Designing a minibinder against holo-[acyl-carrier-protein] synthase

The target is holo-[acyl-carrier-protein] synthase from Pelodictyon phaeoclathratiforme. Its site spans helices and adjoining loops, where aromatic side chains lie among arginines and lysines.

Target sequence: MEIGVDIVDLDRIEKAYNRYGVKFLQRFLSEEEITLCLQKPQVIASIAGRFAAKEAVVKALGTGFSSGVHWKSFAILNDKQGRPFVQPADAGCFPACGAIKISIAHDRHAAIATALIEWV

Starting sequence of the 79-residue binder: PTPGEIEIFKKIALRLAQAKGEETRRRYGIRQPALVRLHEDPDFLIVDMFYEGAPGDPAILGFVIYDLDTQRATYWYVQ

The two are predicted to dock like this:
């Protein structure tokens, strides 16, 4: 069982997004994720939360099971209740990993995310 | 900036990304060497930092944005 955590400054995300636009987002988000973020009332917080969540997942994965996993190997989507969840890019993305659970929170200054991964 | 200046900035951006990628991979205990790939845009340079865990299967370590107007780098990497 592995855990990862990350915190991201909203102002830093905002400056990058305002300066570089969608090309900044494309470095770590899929097109589906970008669409979701841009539809949210708090666009910057949504982007920052997903950046933090992806960093948390990558930290929890480390080098322990697969070196091919990266930020776009999975997407952070929302269920019907609005809760974030991890969707692998394909069925073989996390072959050594069991369940990946995440949680995201933010305030006016920062977004924080945690990831919990159980190895199979 | 002039074409000559852009070529200088590309070299700078690549060197900065290479150094940060090596630092990042070492922090995570990744034994494969850090690699970099430049993407060009009219206003800025983006350099991806990655490693190859399996042949042809890159894993992203982060990226550097080098702003051609301000001549400043910002680093986005896995901590």
């Amino acid at each position: 069982m592995e855990i990862g955590v990350d915190i991201v400054d909203l102002d830093r995300i905002e400056k990058a997004y305002n300066r570089y636009g969608v090309k900044f987002l494309q470095r770590f988000l899929s097109e589906e994720e970008i669409t979701l973020c841009l539809q949210k009332p708090q666009v910057i917080a949504s982007i920052a939360g997903r950046f933090a969540a992806k960093e948390a997942v990558v930290k929890a994965l480390g080098t322990g099971f697969s070196s091919g996993v990266h930020w776009k190997s999975f997407a952070i989507l929302n269920d019907k209740q609005g809760r974030p969840f991890v969707q692998p890019a394909d069925a073989g993305c996390f072959p050594a990993c069991g369940a990946i659970k995440i949680s995201i929170a933010h305030d006016r200054h920062a977004a924080i995310a945690t990831a919990l991964i159980e190895w199979v | 900036p002039t074409p000559g200046e852009i070529e200088i900035f590309k070299k700078i951006a690549l060197r900065l990304a290479q150094a940060k990628g090596e630092e990042t991979r070492r922090r995570y205990g990744i034994r494969q060497p850090a690699l970099v790939r430049l993407h060009e845009d009219p206003d800025f340079l983006i350099v991806d930092m990655f490693y190859e865990g399996a042949p042809g299967d890159p894993a992203i370590l982060g990226f550097v944005i080098y702003d051609l107007d301000t001549q400043r780098a910002t680093y986005w990497y896995v901590q």

All structures and binding effects here are computed predictions, not measurements. Each step makes one or more replacements in the parent sequence, meaning the best design so far.

At the start, binder F63 rests against target F24, R27, F28 and W71, and binder W76 against target R12, I13, A16, F24 and F51. Binder D41, D48 and D67 form salt bridges with target K23, R27 and R19, respectively.

1. Does V78T help or hurt predicted binding? Neither, so the parent sequence stays. In the binder's terminal loop, valine touches target V58 and W71. The similarly sized threonine instead hydrogen-bonds to target E55 and W71 and touches target F65. Its polar contacts may simply offset the lost nonpolar packing.

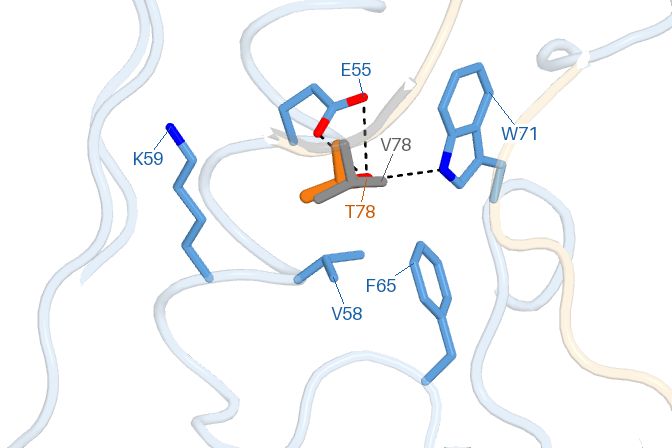
V78T near target E55, V58, F65 and W71, with the old side chain gray, the new one orange and target residues blue. Dashes in these pictures mark polar contacts in a single prediction; some don't hold up in repeat predictions, and the text doesn't count them.

2. What does Y77V+V78R do to predicted affinity? It raises it, and both replacements enter the parent sequence. Binder position 77, on strand 4, only grazes target E55 and W71 either way. Binder R78 keeps the contact with target V58 and hydrogen-bonds to the backbone of target V69. Arginine's reach plausibly helps, though neither replacement is tested alone.

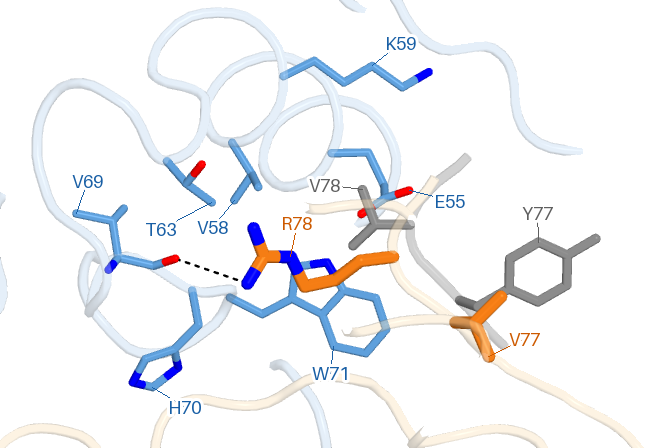
Y77V+V78R with target E55, V58, V69 and W71.

3. Would Y28L+T74H likely compromise the binder's hold? Yes, the predicted loss is large, and both are dropped. In the parent sequence, Y28 on helix 1 skims target T63, and T74 on strand 4 skims target R12. The variant cannot be placed reliably, and such faint contacts do not explain why.

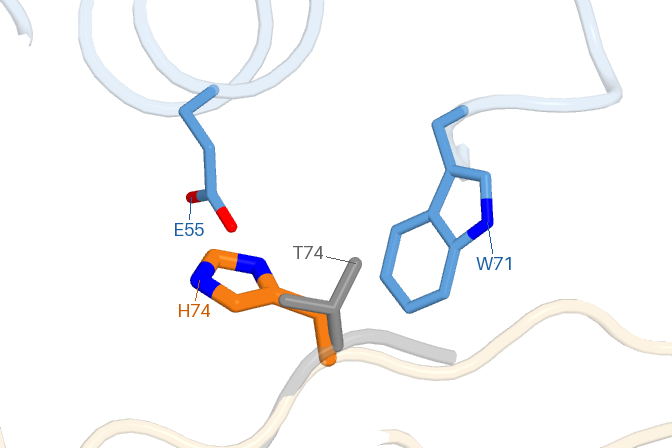
T74H near target E55 and W71, with the old binder laid onto the new pose.

4. Does D41H improve modelled binding, or is it a liability? It is a severe liability here and is not kept. The aspartate on binder strand 1 pairs with target K23, while the histidine variant has no dependable pose. Histidine is mostly neutral, so this particular sequence may be left with too little negative charge facing target K23 and R27.

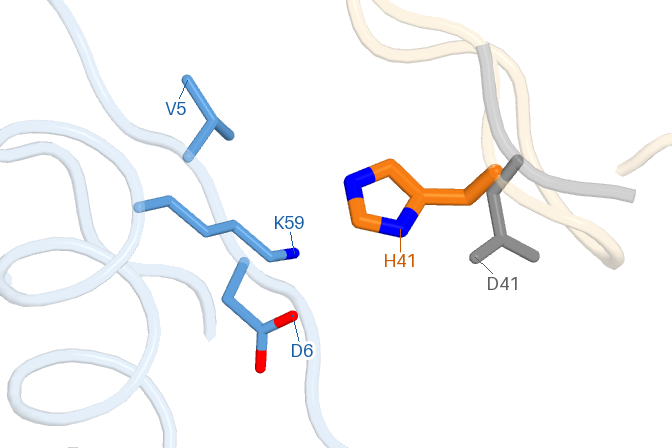
D41H near target V5, D6 and K59, with the old binder laid onto the new pose.

5. Can I60S+W76F+Q79R out-bind the parent sequence? No, it is predicted to fall short and is set aside. On binder strand 3, I60 touches target H70, W71 and K72, whereas serine reaches only H70. The smaller ring at binder position 76 loses target I13. Binder R79 gains a salt bridge to target D6 but approaches the positive target K59. Reduced packing could be the cost, though the effects cannot be separated.

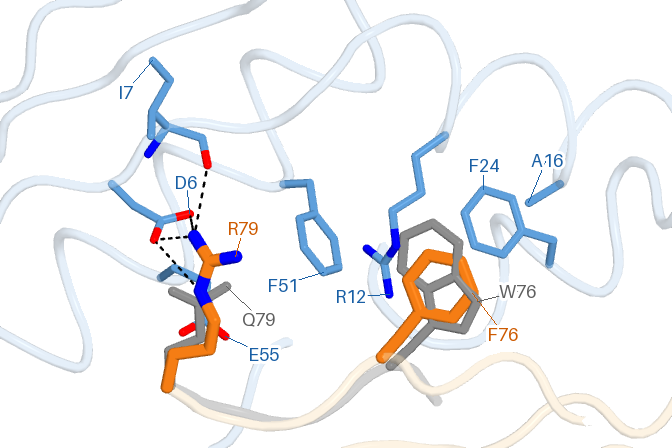
W76F+Q79R with target D6, R12, F24, F51 and E55.

6. Does H39E+D41H+P58E help or hurt computed binding? It helps greatly, and all three carry forward. On binder strand 1, E39 turns a glancing contact with target R27 into a salt bridge, while H41 lies against target K23 without the former charge pair. On strand 3, E58 retains the backbone hydrogen bond to target H70. The added acids may suit this basic surface and make up for losing D41, which would reconcile this result with step 4.

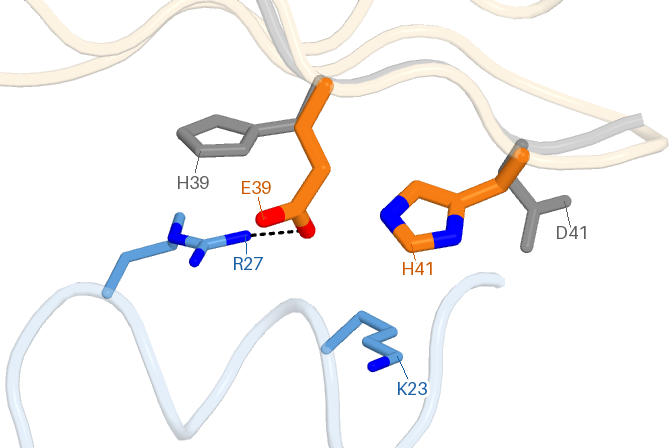
H39E+D41H with target K23 and R27.

7. What does D43Y+R78N do to expected affinity? It lowers it sharply, so the parent sequence stands. Binder loop residue D43 hardly meets target R19, while R78 contacts target V58, W71 and the V69 backbone. The variant has no trustworthy pose. Asparagine may be too short and polar to stand in for arginine, but the bulky tyrosine could also be responsible.

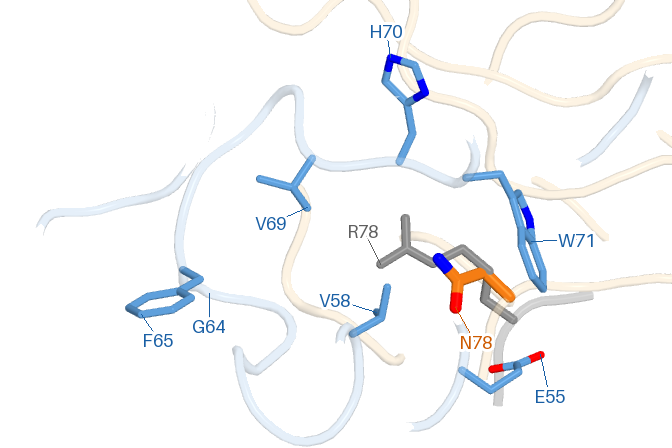
R78N with target E55, V58, V69 and W71.

8. Would D43Q+D67F likely loosen the binder's grip? Yes, the prediction is far weaker, and neither is kept. D67 on binder strand 3 forms a salt bridge with target R19 and a hydrogen bond with target Y20, and phenylalanine's side chain can make neither. Removing both acids near R19 may be the cause, though the new pose is too uncertain to tell.

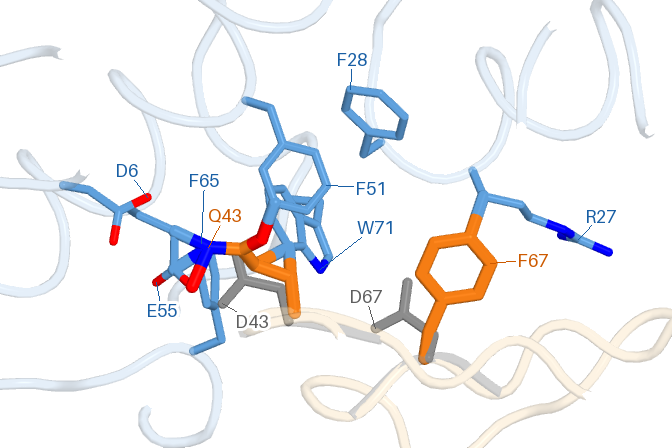
D43Q+D67F near target R27, F28, F51 and W71, with the old binder laid onto the new pose.

9. Is G53A an improvement or a liability? It is predicted to be neutral, and glycine stays. On binder strand 2, glycine has no lasting target contact and alanine only brushes target G68, so the added methyl group probably has little to do.

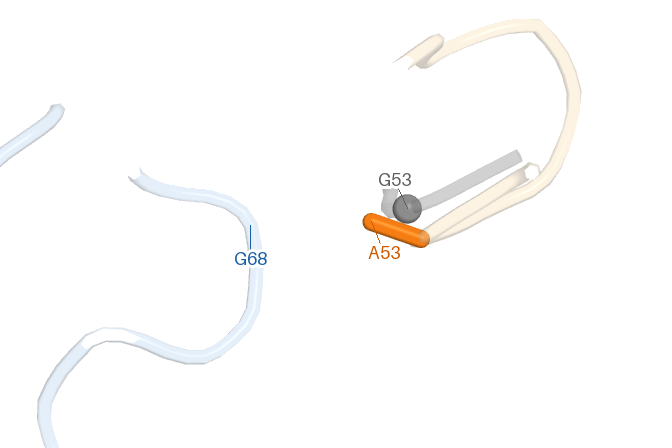
G53A beside target G68.

10. Can I60A out-bind the parent sequence? No, its modelled binding is weaker, and isoleucine stays. Alanine keeps target H70 but loses W71 and K72, and binder E58 loses its backbone hydrogen bond to H70. This lone replacement suggests that the target loop needs a larger nonpolar side chain against it.

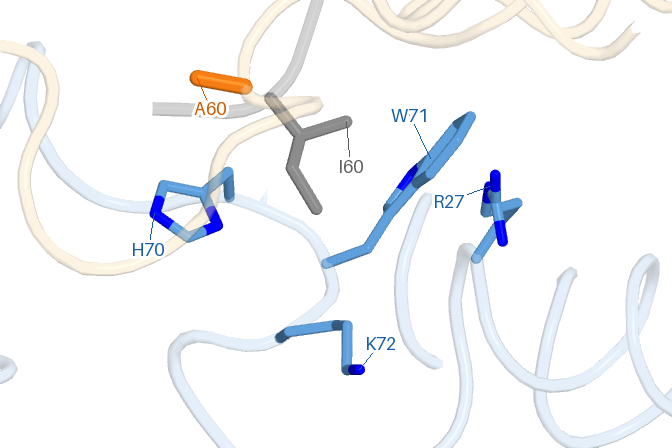
I60A with target H70, W71 and K72.

11. Does Y28L help or hurt predicted binding? It helps, and joins the parent sequence. Tyrosine has no stable target contact here, whereas binder L28 makes a backbone hydrogen bond to target T63. Leucine's side chain cannot supply that bond, so it may instead let helix 1 settle closer. The loss in step 3 therefore probably reflects T74H, the pairing or the earlier background.

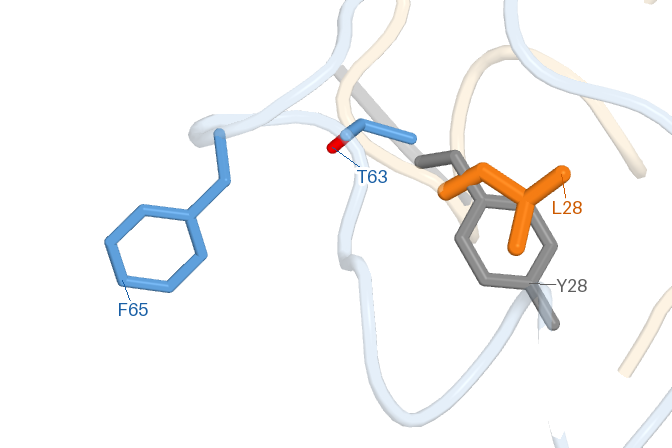
Y28L with target T63 and F65.

12. What does I60G do to computed affinity? It lowers it and is discarded. Lacking a side chain, glycine loses target W71 and K72 and scarcely reaches H70. Binder E58 now leans on target H70 and K72 but gives up its backbone hydrogen bond, apparently a poor substitute for isoleucine's packing.

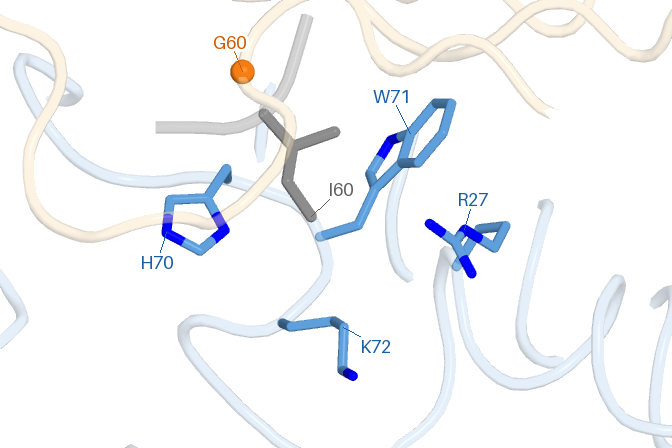
I60G with target H70, W71 and K72.

13. Would H41D+I65F likely compromise the hold on the target? Yes, a weaker hold is predicted, and the parent sequence remains. Binder D41 restores the salt bridge to target K23, and phenylalanine on strand 3 extends contact from target Y20 to F24 and R27. However, binder D67 loses target Y20, and binder E58 loses its bond to target H70. The larger ring may disturb the fit, though its effect is not isolated.

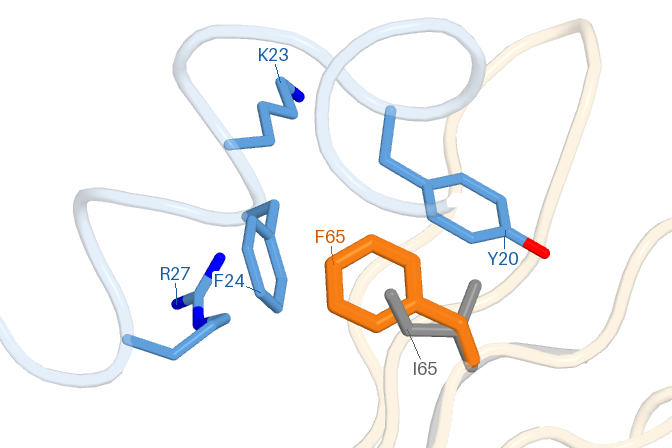
I65F with target Y20, K23, F24 and R27.

14. Does Q79R improve expected binding, or is it a liability? Neither, so glutamine stays at the binder's C-terminus. Arginine preserves the backbone hydrogen bond to target E55 and adds salt bridges to target D6 and E55. It also sits near target R12 and K59, whose repulsion may cancel the gain.

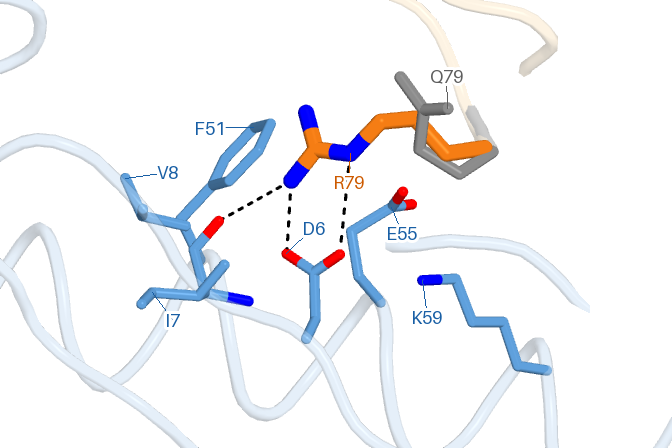
Q79R with target D6, I7, E55 and K59.

15. Can I46L+V77T out-bind the parent sequence? No, the prediction is a tie, and neither is adopted. On binder strand 2, leucine meets target K23 and R27 as isoleucine does, while binder position 77 still only skirts target E55 and W71. Similar sizes and contacts probably account for the tie.

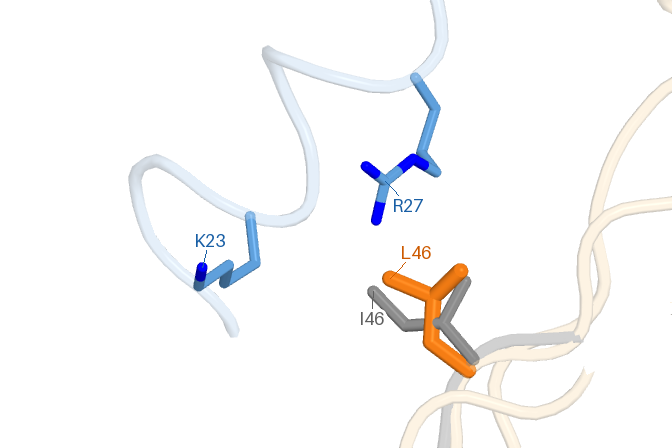
I46L with target K23 and R27.

16. Does H41Y+G53A+I60T help or hurt modelled binding? It hurts, leaving the parent sequence unchanged. Binder Y41 still rests on target K23, and A53 lightly touches target S66, S67 and G68. Binder T60 gains a bond between its backbone and that of target V69 but loses target W71 and K72, while binder R78 loses its bond to V69. The lost packing echoes the other position 60 variants, although any of these replacements could contribute.

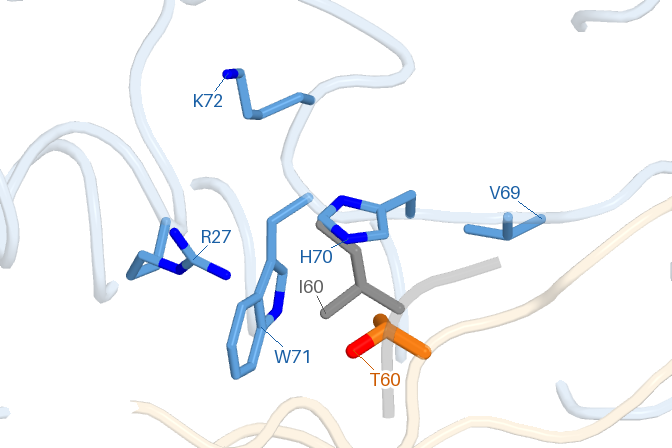
I60T with target V69, H70, W71 and K72.

The best design is that of step 11, carrying Y28L+H39E+D41H+P58E+Y77V+V78R. It has a confidently modelled interface and is predicted to bind far better than the start.

Final sequence: PTPGEIEIFKKIALRLAQAKGEETRRRLGIRQPALVRLEEHPDFLIVDMFYEGAPGDEAILGFVIYDLDTQRATYWVRQ

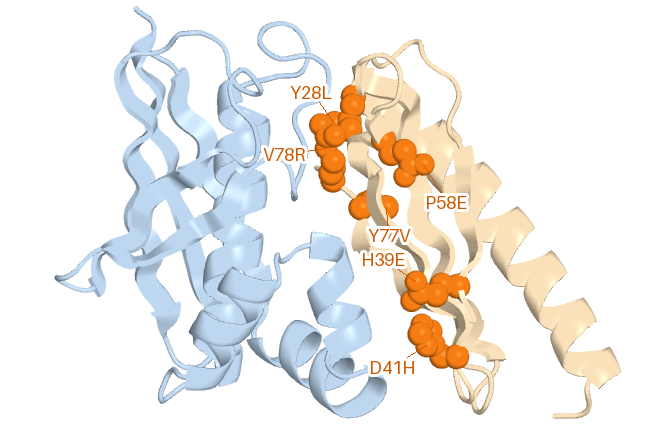
The whole final complex, with the target pale blue, the binder pale orange and side chains that differ from the start as orange spheres.

The predictions favor a nonpolar center bordered by acids. Binder F63 and W76 cover the target's aromatic patch, with F44, I46 and I65 alongside. Binder position 60 appears to need a substantial hydrophobic side chain, like isoleucine, against target H70, W71 and K72. Binder E39 and D48 pair with target R27, and binder D67 with target R19 and Y20. The favored design also has leucine at position 28, by target T63, and a long arginine at 78 reaching the backbone of target V69.

The predictions argue against shrinking binder position 60 or removing acids near target R19 and K23 without compensation. They also give no reason to add contacts for their own sake, since variants with a larger ring at binder position 65 or a positive charge at 79 touch more of the target without any expected gain in binding.